# Substitutions in an antibody Fv against Anaplasma IF-3

Our target is translation initiation factor IF-3 from Anaplasma.

Target sequence: MSSIGQARSSSLKELKFRLNIEDNDYNIKLNNLKGFIEKGNKVKVSIRFVGRELQYKEVGLGILDRLVNDTEGVARPESSPRMDGNVMSMVFGSKGSGSSSSSLQ

Starting Fv, with the heavy and light chains each numbered sequentially: VH: QVQLVQSGAEVKKPGASVKVSCKASGYSITDGAMNWMRQAPGQGLEWMGWIIELINGIKYADKFQGRVTFTLDTSISTAYMELSRLRSDDTAVYYCARQEIVDSSLDYWGQGTLVTVSS VL: DVVMTQSPLSLPVTLGQPASISCRSSQSLLRFGSYDRLHWYLQKPGQSPQLLIYKGSDRFSGVPDRFSGSGSGTDFTLKISRVEAEDVGVYYCMQNLHGTITFGQGTKLEIK

Co-folded model of the target and the binder:
């Protein structure tokens, strides 16, 4: 019973961040990210760029770096940010999960 | 050459508002963030926030939230900073500066606008 | 939230001698193992600030090679190998890690 429930709680959640995200919405999503991690999930954070917004990758990287800093002690990024077409993304796991995370790809 | 030219000095009374302009030339004002700083007499630099029109992004430093408004008029390549409910400790030189998109530095600055708030 | 601390705050230097200014941040400025979001500015008397060094160590266009930046992460140094009269002013370090900017307190360089 508990082992089956724990396996289900280790899914990949997605949180979408806007390039122009405001602090209130940022903090809501930060708390959700922490909550998912504490329940054993991984979290994919994604930022979608539209048209000429692609020249503002530095802004997107700033949001992701803020998340790394604000989740210190709770979560750890599995890799550097990735840019896939017009979507920048980064996956967060629990601290100490880096070596076992490859089996969940 | 990139150049930022600001509006002239202003004298205001407490409780009033001031609107400082910053006209850009030598680049498109929609490229990069326009940042605003101030410097009180004998004091260091204080960041007020930035605006990026292309992404509809605005960030105000917490100290100024609720009192400052940034706007852009791209048709005349001009950024504006408006500070309301002025007090004597708002007396400062106000600067605009372009943030370089790739490296995040403030690479070109306006000449500064002295705003004096006195009764 | 990122605190920038400069030392010294006052730096009298003999003309032609070297100068060194330290800047420390409360957080690492090295984003994703790439470049440091640490920049150095000079404000000459009566002028607006001007960019000297960006990304910790890269000289901005037109900046003489007697200016150099070094360090990474939380500890950064600006060096002037041979101070000239035109170098007088206030030096600021600045971080732009998370899309909010903070400056150091400034270091006033004077010829003694």
């Amino acid at each position: 019973m508990s082992s089956i429930g724990q396996a289900r709680s280790s899914s990949l959640k997605e949180l979408k961040f806007r390039l122009n995200i405001e602090d209130n919405d940022y903090n809501i999503k930060l708390n959700n990210l922490k909550g998912f991690i504490e329940k054993g999930n991984k979290v994919k954070v994604s930022i979608r760029f539209v048209g000429r917004e692609l020249q503002y990758k530095e802004v997107g990287l700033g949001i992701l770096d803020r998340l790394v800093n604000d989740t210190e002690g709770v979560a750890r990024p599995e890799s550097s940010p990735r840019m896939d077409g017009n979507v920048m993304s980064m996956v967060f796991g629990s601290k100490g999960s880096g070596s076992s995370s490859s089996s969940l790809q | 050459q990139v150049q930022l030219v600001q509006s002239g000095a202003e004298v205001k009374k407490p409780g009033a508002s001031v609107k400082v302009s910053c006209k850009a030339s030598g680049y498109s004002i929609t490229d990069g963030a326009m940042n605003w700083m101030r410097q009180a007499p004998g004091q260091g630099l204080e960041w007020m926030g930035w605006i990026i029109e292309l992404i509809n992004g605005i960030k105000y430093a917490d100290k100024f939230q609720g009192r400052v408004t940034f706007t852009l008029d791209t048709s005349i390549s001009t950024a504006y900073m408006e500070l309301s409910r002025l007090r004597s400790d708002d007396t400062a030189v106000y600067y605009c500066a372009r943030q370089e998109i790739v490296d995040s530095s403030l690479d070109y600055w306006g000449q500064g606008t002295l705003v004096t708030v006195s009764s | 939230d990122v605190v920038m601390t400069q030392s010294p705050l006052s730096l009298p230097v003999t003309l032609g001698q070297p100068a060194s200014i330290s800047c420390r941040s409360s957080q690492s400025l090295l984003r994703f193992g790439s470049y440091d979001r640490l920049h150095w500015y000079l404000q000459k008397p009566g002028q607006s600030p001007q960019l000297l060094i960006y990304k910790g160590s890269d000289r901005f266009s037109g900046v003489p090679d007697r200016f150099s930046g070094s360090g990474s992460g939380t500890d950064f140094t600006l060096k002037i190998s041979r101070v000239e009269a035109e170098d007088v002013g206030v030096y600021y370090c600045m971080q732009n890690l998370h899309g909010t900017i903070t400056f150091g307190q400034g270091t006033k360089l004077e010829i003694k």

Every structure and binding effect we discuss comes from computation, and none has been measured.

## Heavy I55N

We begin with heavy I55N, and computed binding goes down sharply from the starting design. In CDR-H2, the isoleucine rests against target L19, E53 and Y56 and makes a backbone hydrogen bond to target N20. With asparagine, the antibody cannot be placed reliably. The two side chains are similar in size, so the likely problem is the loss of nonpolar surface. The start remains the running best.

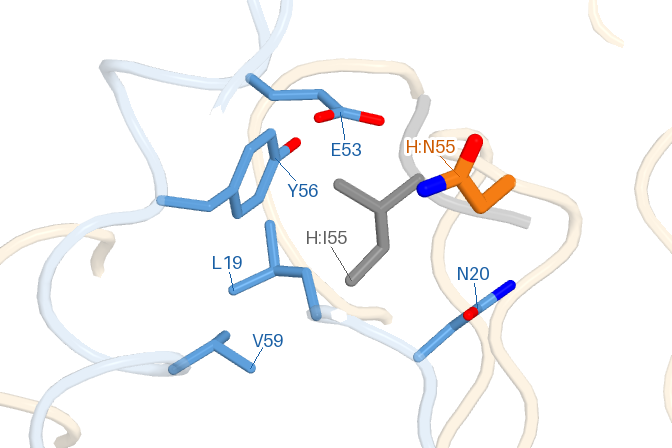
Heavy I55N laid onto the earlier pose, with the old side chain in gray, the new one in orange and target L19, N20, E53, Y56 and V59 in blue. These views use one predicted model apiece and draw its polar contacts as dashes; only those that persist from model to model count as bonds in the text.

## Light R31Y

Light R31Y, in CDR-L1, scores below the running best. The arginine forms a salt bridge with target E58 and lies against target L61 and D65, whereas the tyrosine lies against target K57 and L61.

The whole pose also shifts. Heavy W50 and I55 gain contact with target V59, and heavy Q99 hydrogen-bonds to target E58. In exchange, heavy T30 and I55 lose their hold on target Y56, and heavy L54 leaves target Q55. The cost may come from this rearrangement as much as from the missing charge. We keep the arginine.

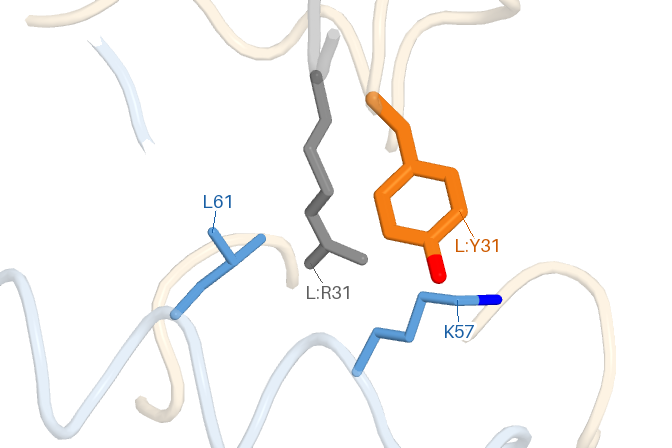
Light R31Y beside target K57 and L61, with the old binder laid onto the new pose.

## Light L97D

With light L97D, in CDR-L3, the modelled interaction gets weaker. The leucine sits against target D65, so an aspartate here brings two negative charges together, and repulsion is a plausible cause. Next door, light H98 gains a hydrogen bond to target N69 but loses its close packing with target R66 and N69. The leucine stays.

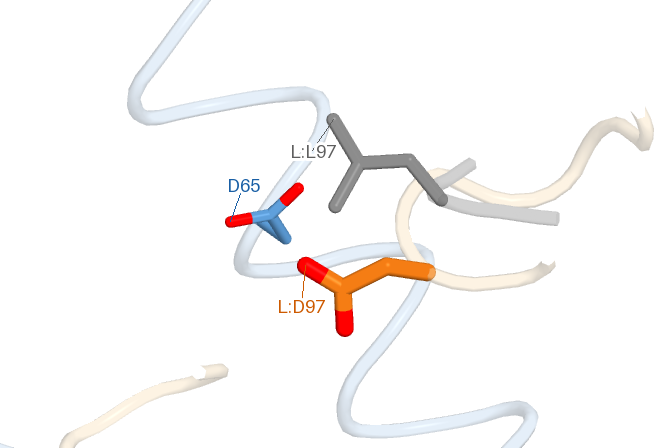
Light L97D next to target D65.

## Light F32I

This round tries light F32I, which is predicted to bind far worse. The CDR-L1 phenylalanine covers a largely nonpolar patch made of target L61, L64, D65, P81 and M90. The variant gives no trustworthy pose to inspect. Isoleucine is also hydrophobic, so we can infer that the patch needs something more, probably the reach and flat face of the ring. We retain phenylalanine.

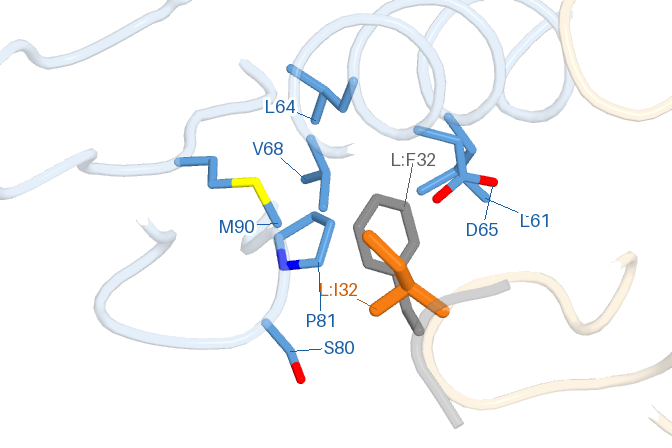
Light F32I among target L61, L64, D65, V68, S80, P81 and M90.

## Light R37H

Light R37H leaves computed binding about where it was. This CDR-L1 position trades a salt bridge with target E58 for a hydrogen bond to the same residue, while light R31 loses contact with target D65. A polar partner for the glutamate may be enough here, even without a full positive charge. The running best is unchanged.

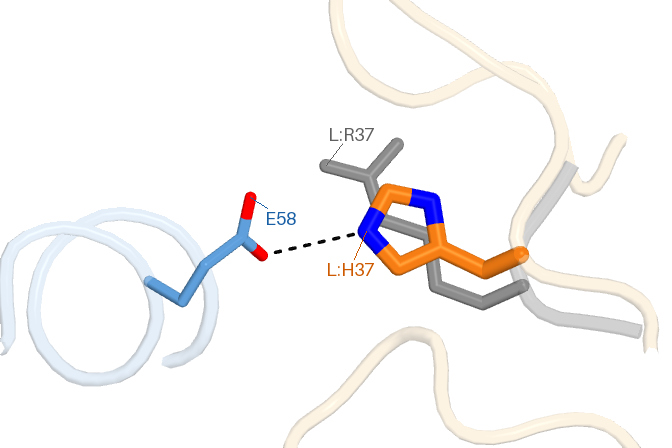
Light R37H alongside target E58.

## Heavy I55P

Back in CDR-H2, heavy I55P is far inferior by the score. No dependable complex emerges, so we cannot say what becomes of the isoleucine's contacts with target L19, N20, E53 and Y56. Proline is nonpolar, but it reaches less far, constrains the backbone and has no amide hydrogen. Like asparagine, it probably fails to reproduce the isoleucine's fit, and we set it aside.

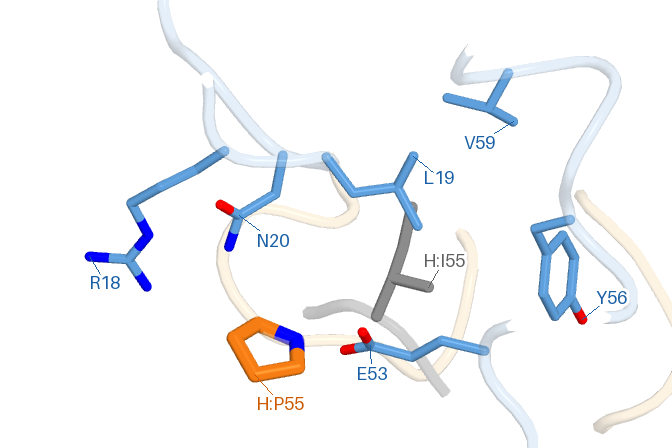
Heavy I55P laid onto the earlier pose, with target R18, L19, N20, E53, Y56 and V59.

## Heavy D31F

Next is heavy D31F, in CDR-H1, and the modelled interaction gets much weaker. The aspartate only grazes target Q55 and Y56, and the variant has no reliable placement, so these contacts do not explain so large a loss. Perhaps a bulky ring crowds the loop, where the flanking heavy T30 and G32 both make backbone hydrogen bonds to target Y56. We keep the aspartate.

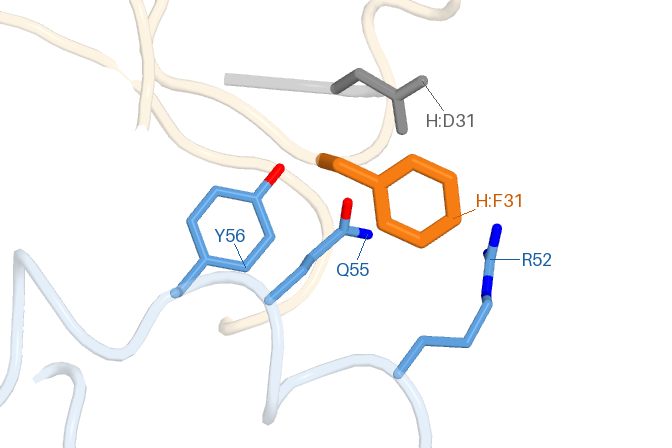
Heavy D31F laid onto the earlier pose, near target R52, Q55 and Y56.

## Heavy V102Y

Heavy V102Y, in CDR-H3, scores about level with the running best. Valine has only glancing contact with target E58, and tyrosine merely brushes target Q55 and E58. Elsewhere, light F32 picks up target V68, while light R31 loses its salt bridge to target E58 and its contact with target L61. These changes may offset each other, or that salt bridge may matter little. Valine stays.

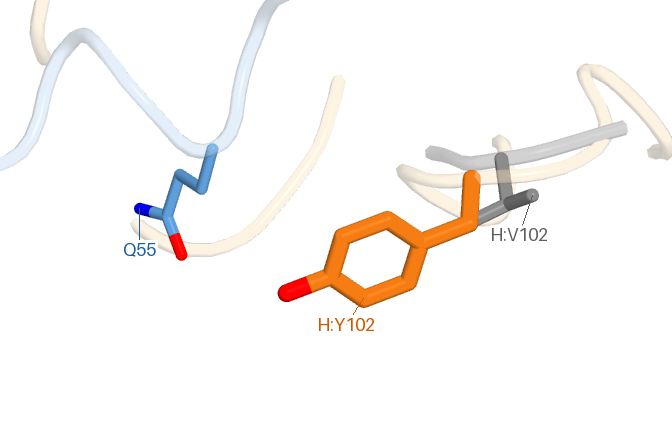
Heavy V102Y near target Q55.

## Heavy I55Y

When we try heavy I55Y, computed binding goes down steeply. Isoleucine nestles among target L19, E53 and Y56, but with tyrosine the antibody finds no convincing position. A polar side chain, a constrained one and a large aromatic one have now all fared badly here, suggesting that the site needs both the isoleucine's nonpolar character and its shape. The start is still our running best.

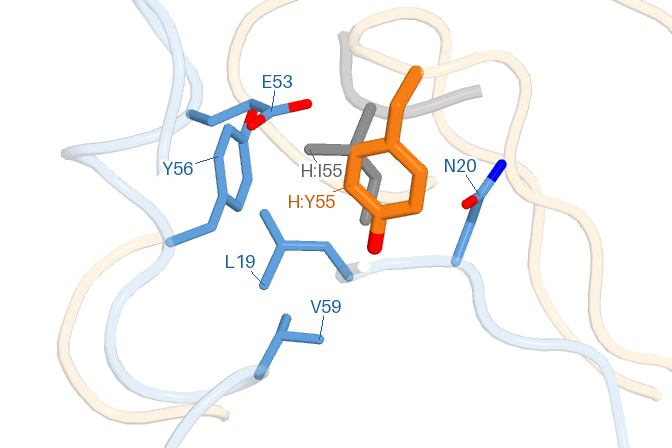
Heavy I55Y with target L19, N20, E53, Y56 and V59.

## Heavy I101T

Heavy I101T, in CDR-H3, is predicted to bind better. Where isoleucine leans on target Q55, threonine leans on target Y56, which heavy CDR-H1 and CDR-H2 already engage. Threonine keeps the branching near the backbone but is smaller and more polar, and it may fit more easily beside that tyrosine. We carry it forward as the new running best.

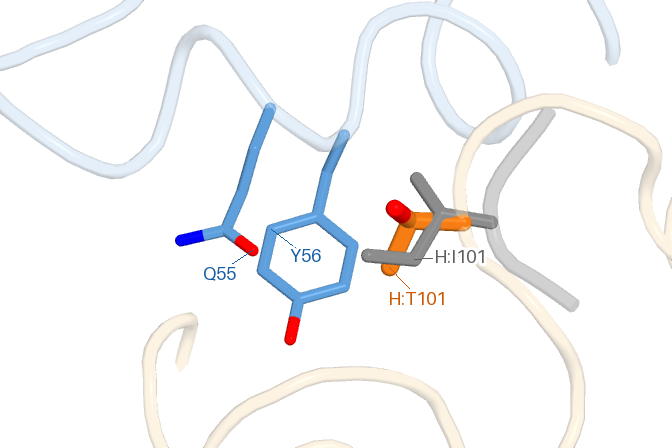
Heavy I101T beside target Q55 and Y56.

## Heavy V102W

On that background, heavy V102W scores below the running best. Tryptophan, like valine, only skims target E58, and light R31 gains a salt bridge with target D65. The contacts do not account for the decline. We can say only that neither aromatic side chain tried here finds substantial packing against the target, and we keep valine.

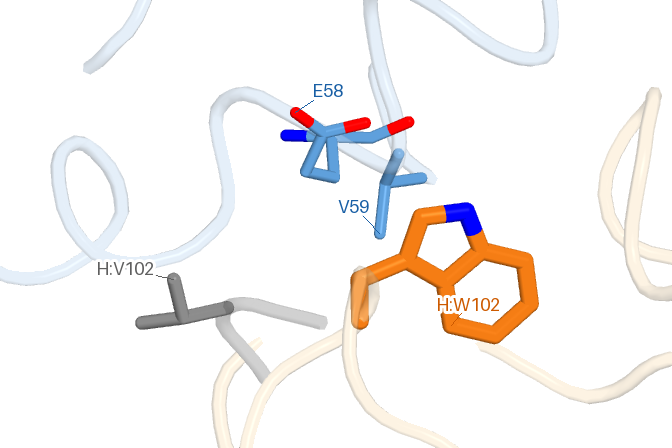
Heavy V102W near target E58 and V59, with the old binder laid onto the new pose.

## Light H98R

Turning to CDR-L3, we make light H98R, and the modelled interaction gets stronger. Going into this round, histidine touches target D65 and hydrogen-bonds to it. Arginine forms a salt bridge with that aspartate, hydrogen-bonds to target N69 and lies along target D65, R66 and N69.

Target residues 65 and 69 are about a turn apart on the same face of a helix. A long, positively charged side chain with several hydrogen-bond donors can serve both, which probably explains the gain. Light H98R joins heavy I101T in the running best.

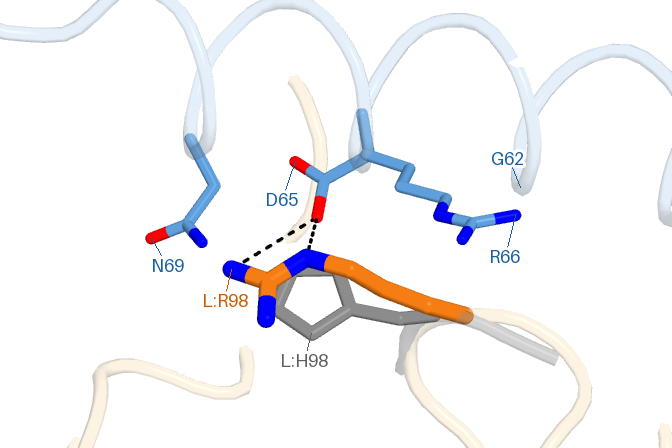
Light H98R with target G62, D65, R66 and N69.

## Heavy K59R

Heavy K59R makes little difference to computed binding. At this CDR-H2 position, lysine and arginine each form a salt bridge with target D23, and each sits near the positive charge of target R66. The balance of attraction and repulsion appears to be preserved, and the lysine stays.

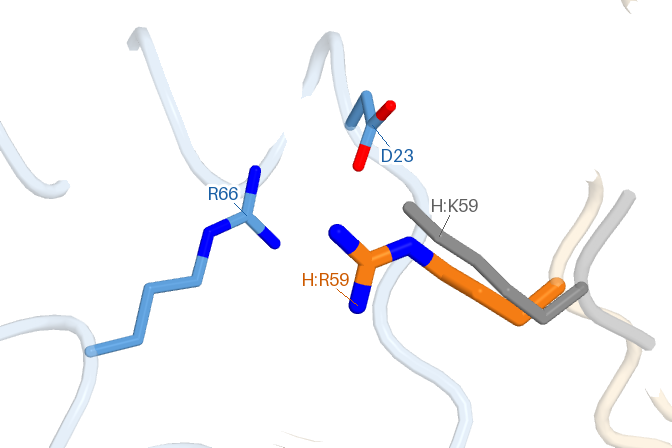
Heavy K59R with target D23 and R66.

## Light G99N

Light G99N, in CDR-L3, is superior by the score. Glycine has no lasting contact with the target. Asparagine hydrogen-bonds to the backbone of target V59 and settles against target V59 and G62. Because target G62 has no side chain, it plausibly leaves room for a small amide to approach the helix backbone. We add this substitution to the running best, alongside heavy I101T and light H98R.

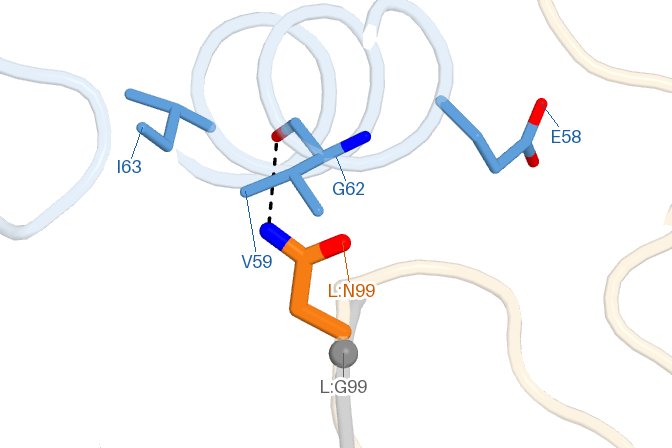
Light G99N beside target E58, V59, G62 and I63.

## Light L97F

With light L97F, computed binding goes down. Phenylalanine contacts target D65 just as leucine does, but light F32 loses target L61, and light R98 loses its salt bridge with target D65. The larger ring seems to disturb its neighbors. Together with the aspartate result, this suggests a preference for a moderately sized, uncharged side chain, so leucine remains.

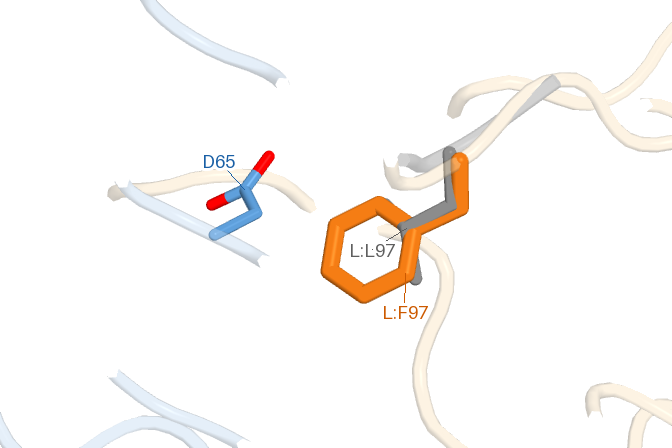
Light L97F next to target D65.

## Heavy K59R with light N99 present

This round repeats heavy K59R, which again scores about the same as the running best. This time arginine lacks the lysine's salt bridge to target D23, while remaining close to target R66. That salt bridge may therefore contribute little overall. We keep the lysine.

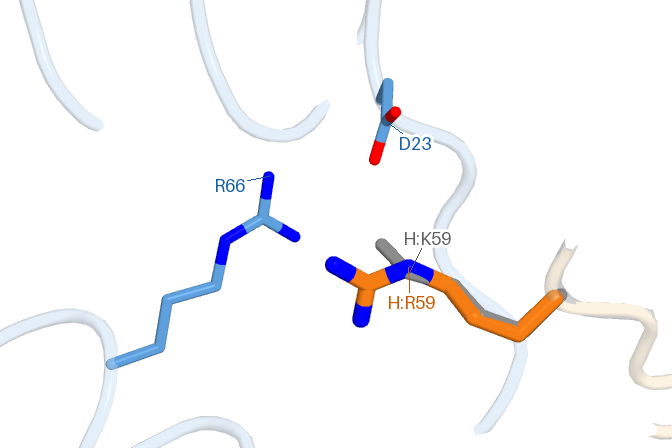
Heavy K59R shown with target D23 and R66.

## Heavy I101T, light H98R and light G99N together

The best design of the series carries heavy I101T, light H98R and light G99N. It is predicted to bind far better than the start, and its interface is modelled with confidence.

Final sequence: VH: QVQLVQSGAEVKKPGASVKVSCKASGYSITDGAMNWMRQAPGQGLEWMGWIIELINGIKYADKFQGRVTFTLDTSISTAYMELSRLRSDDTAVYYCARQETVDSSLDYWGQGTLVTVSS VL: DVVMTQSPLSLPVTLGQPASISCRSSQSLLRFGSYDRLHWYLQKPGQSPQLLIYKGSDRFSGVPDRFSGSGSGTDFTLKISRVEAEDVGVYYCMQNLRNTITFGQGTKLEIK

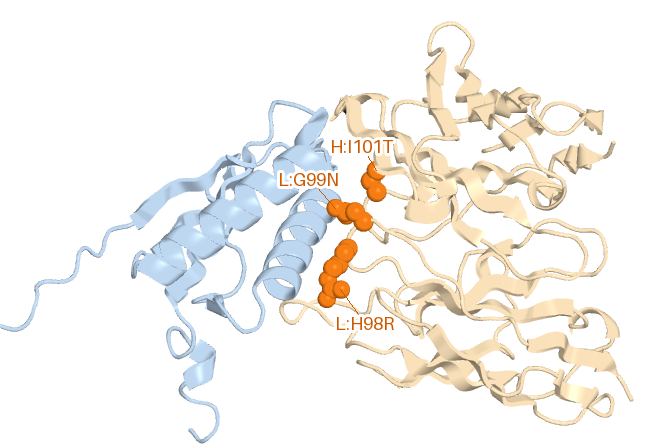
The whole final complex, with the target in pale blue, the binder in pale orange and the side chains that differ from the start as orange spheres.

So what does this target want from a binder? On the heavy chain, the predictions favor a close fit around target Y56. Heavy T30 and G32 supply backbone hydrogen bonds, heavy I52, L54 and I55 supply aliphatic packing, and the smaller threonine is preferred to isoleucine at heavy 101. Aspartate is worth keeping at heavy 31, where it pairs with target R52 in the final model.

On the light chain, they favor an aromatic ring at 32 for the patch around target L61, L64, V68, P81 and M90. Along the target helix, they favor arginine at light 31 and leucine at light 97 against target D65, arginine at light 98 spanning target D65 and N69, and asparagine at light 99 reaching the backbone of target V59. Target E58 takes polar partners from light Y35 and R37, with histidine about as good at light 37. Lysine and arginine likewise score alike at heavy 59.

The predictions argue most strongly against asparagine, proline or tyrosine at heavy 55, isoleucine at light 32 and phenylalanine at heavy 31. They also discourage a negative charge beside target D65. Added aromatic bulk brings no predicted benefit at heavy 102, and it lowers computed binding at light 31 and light 97.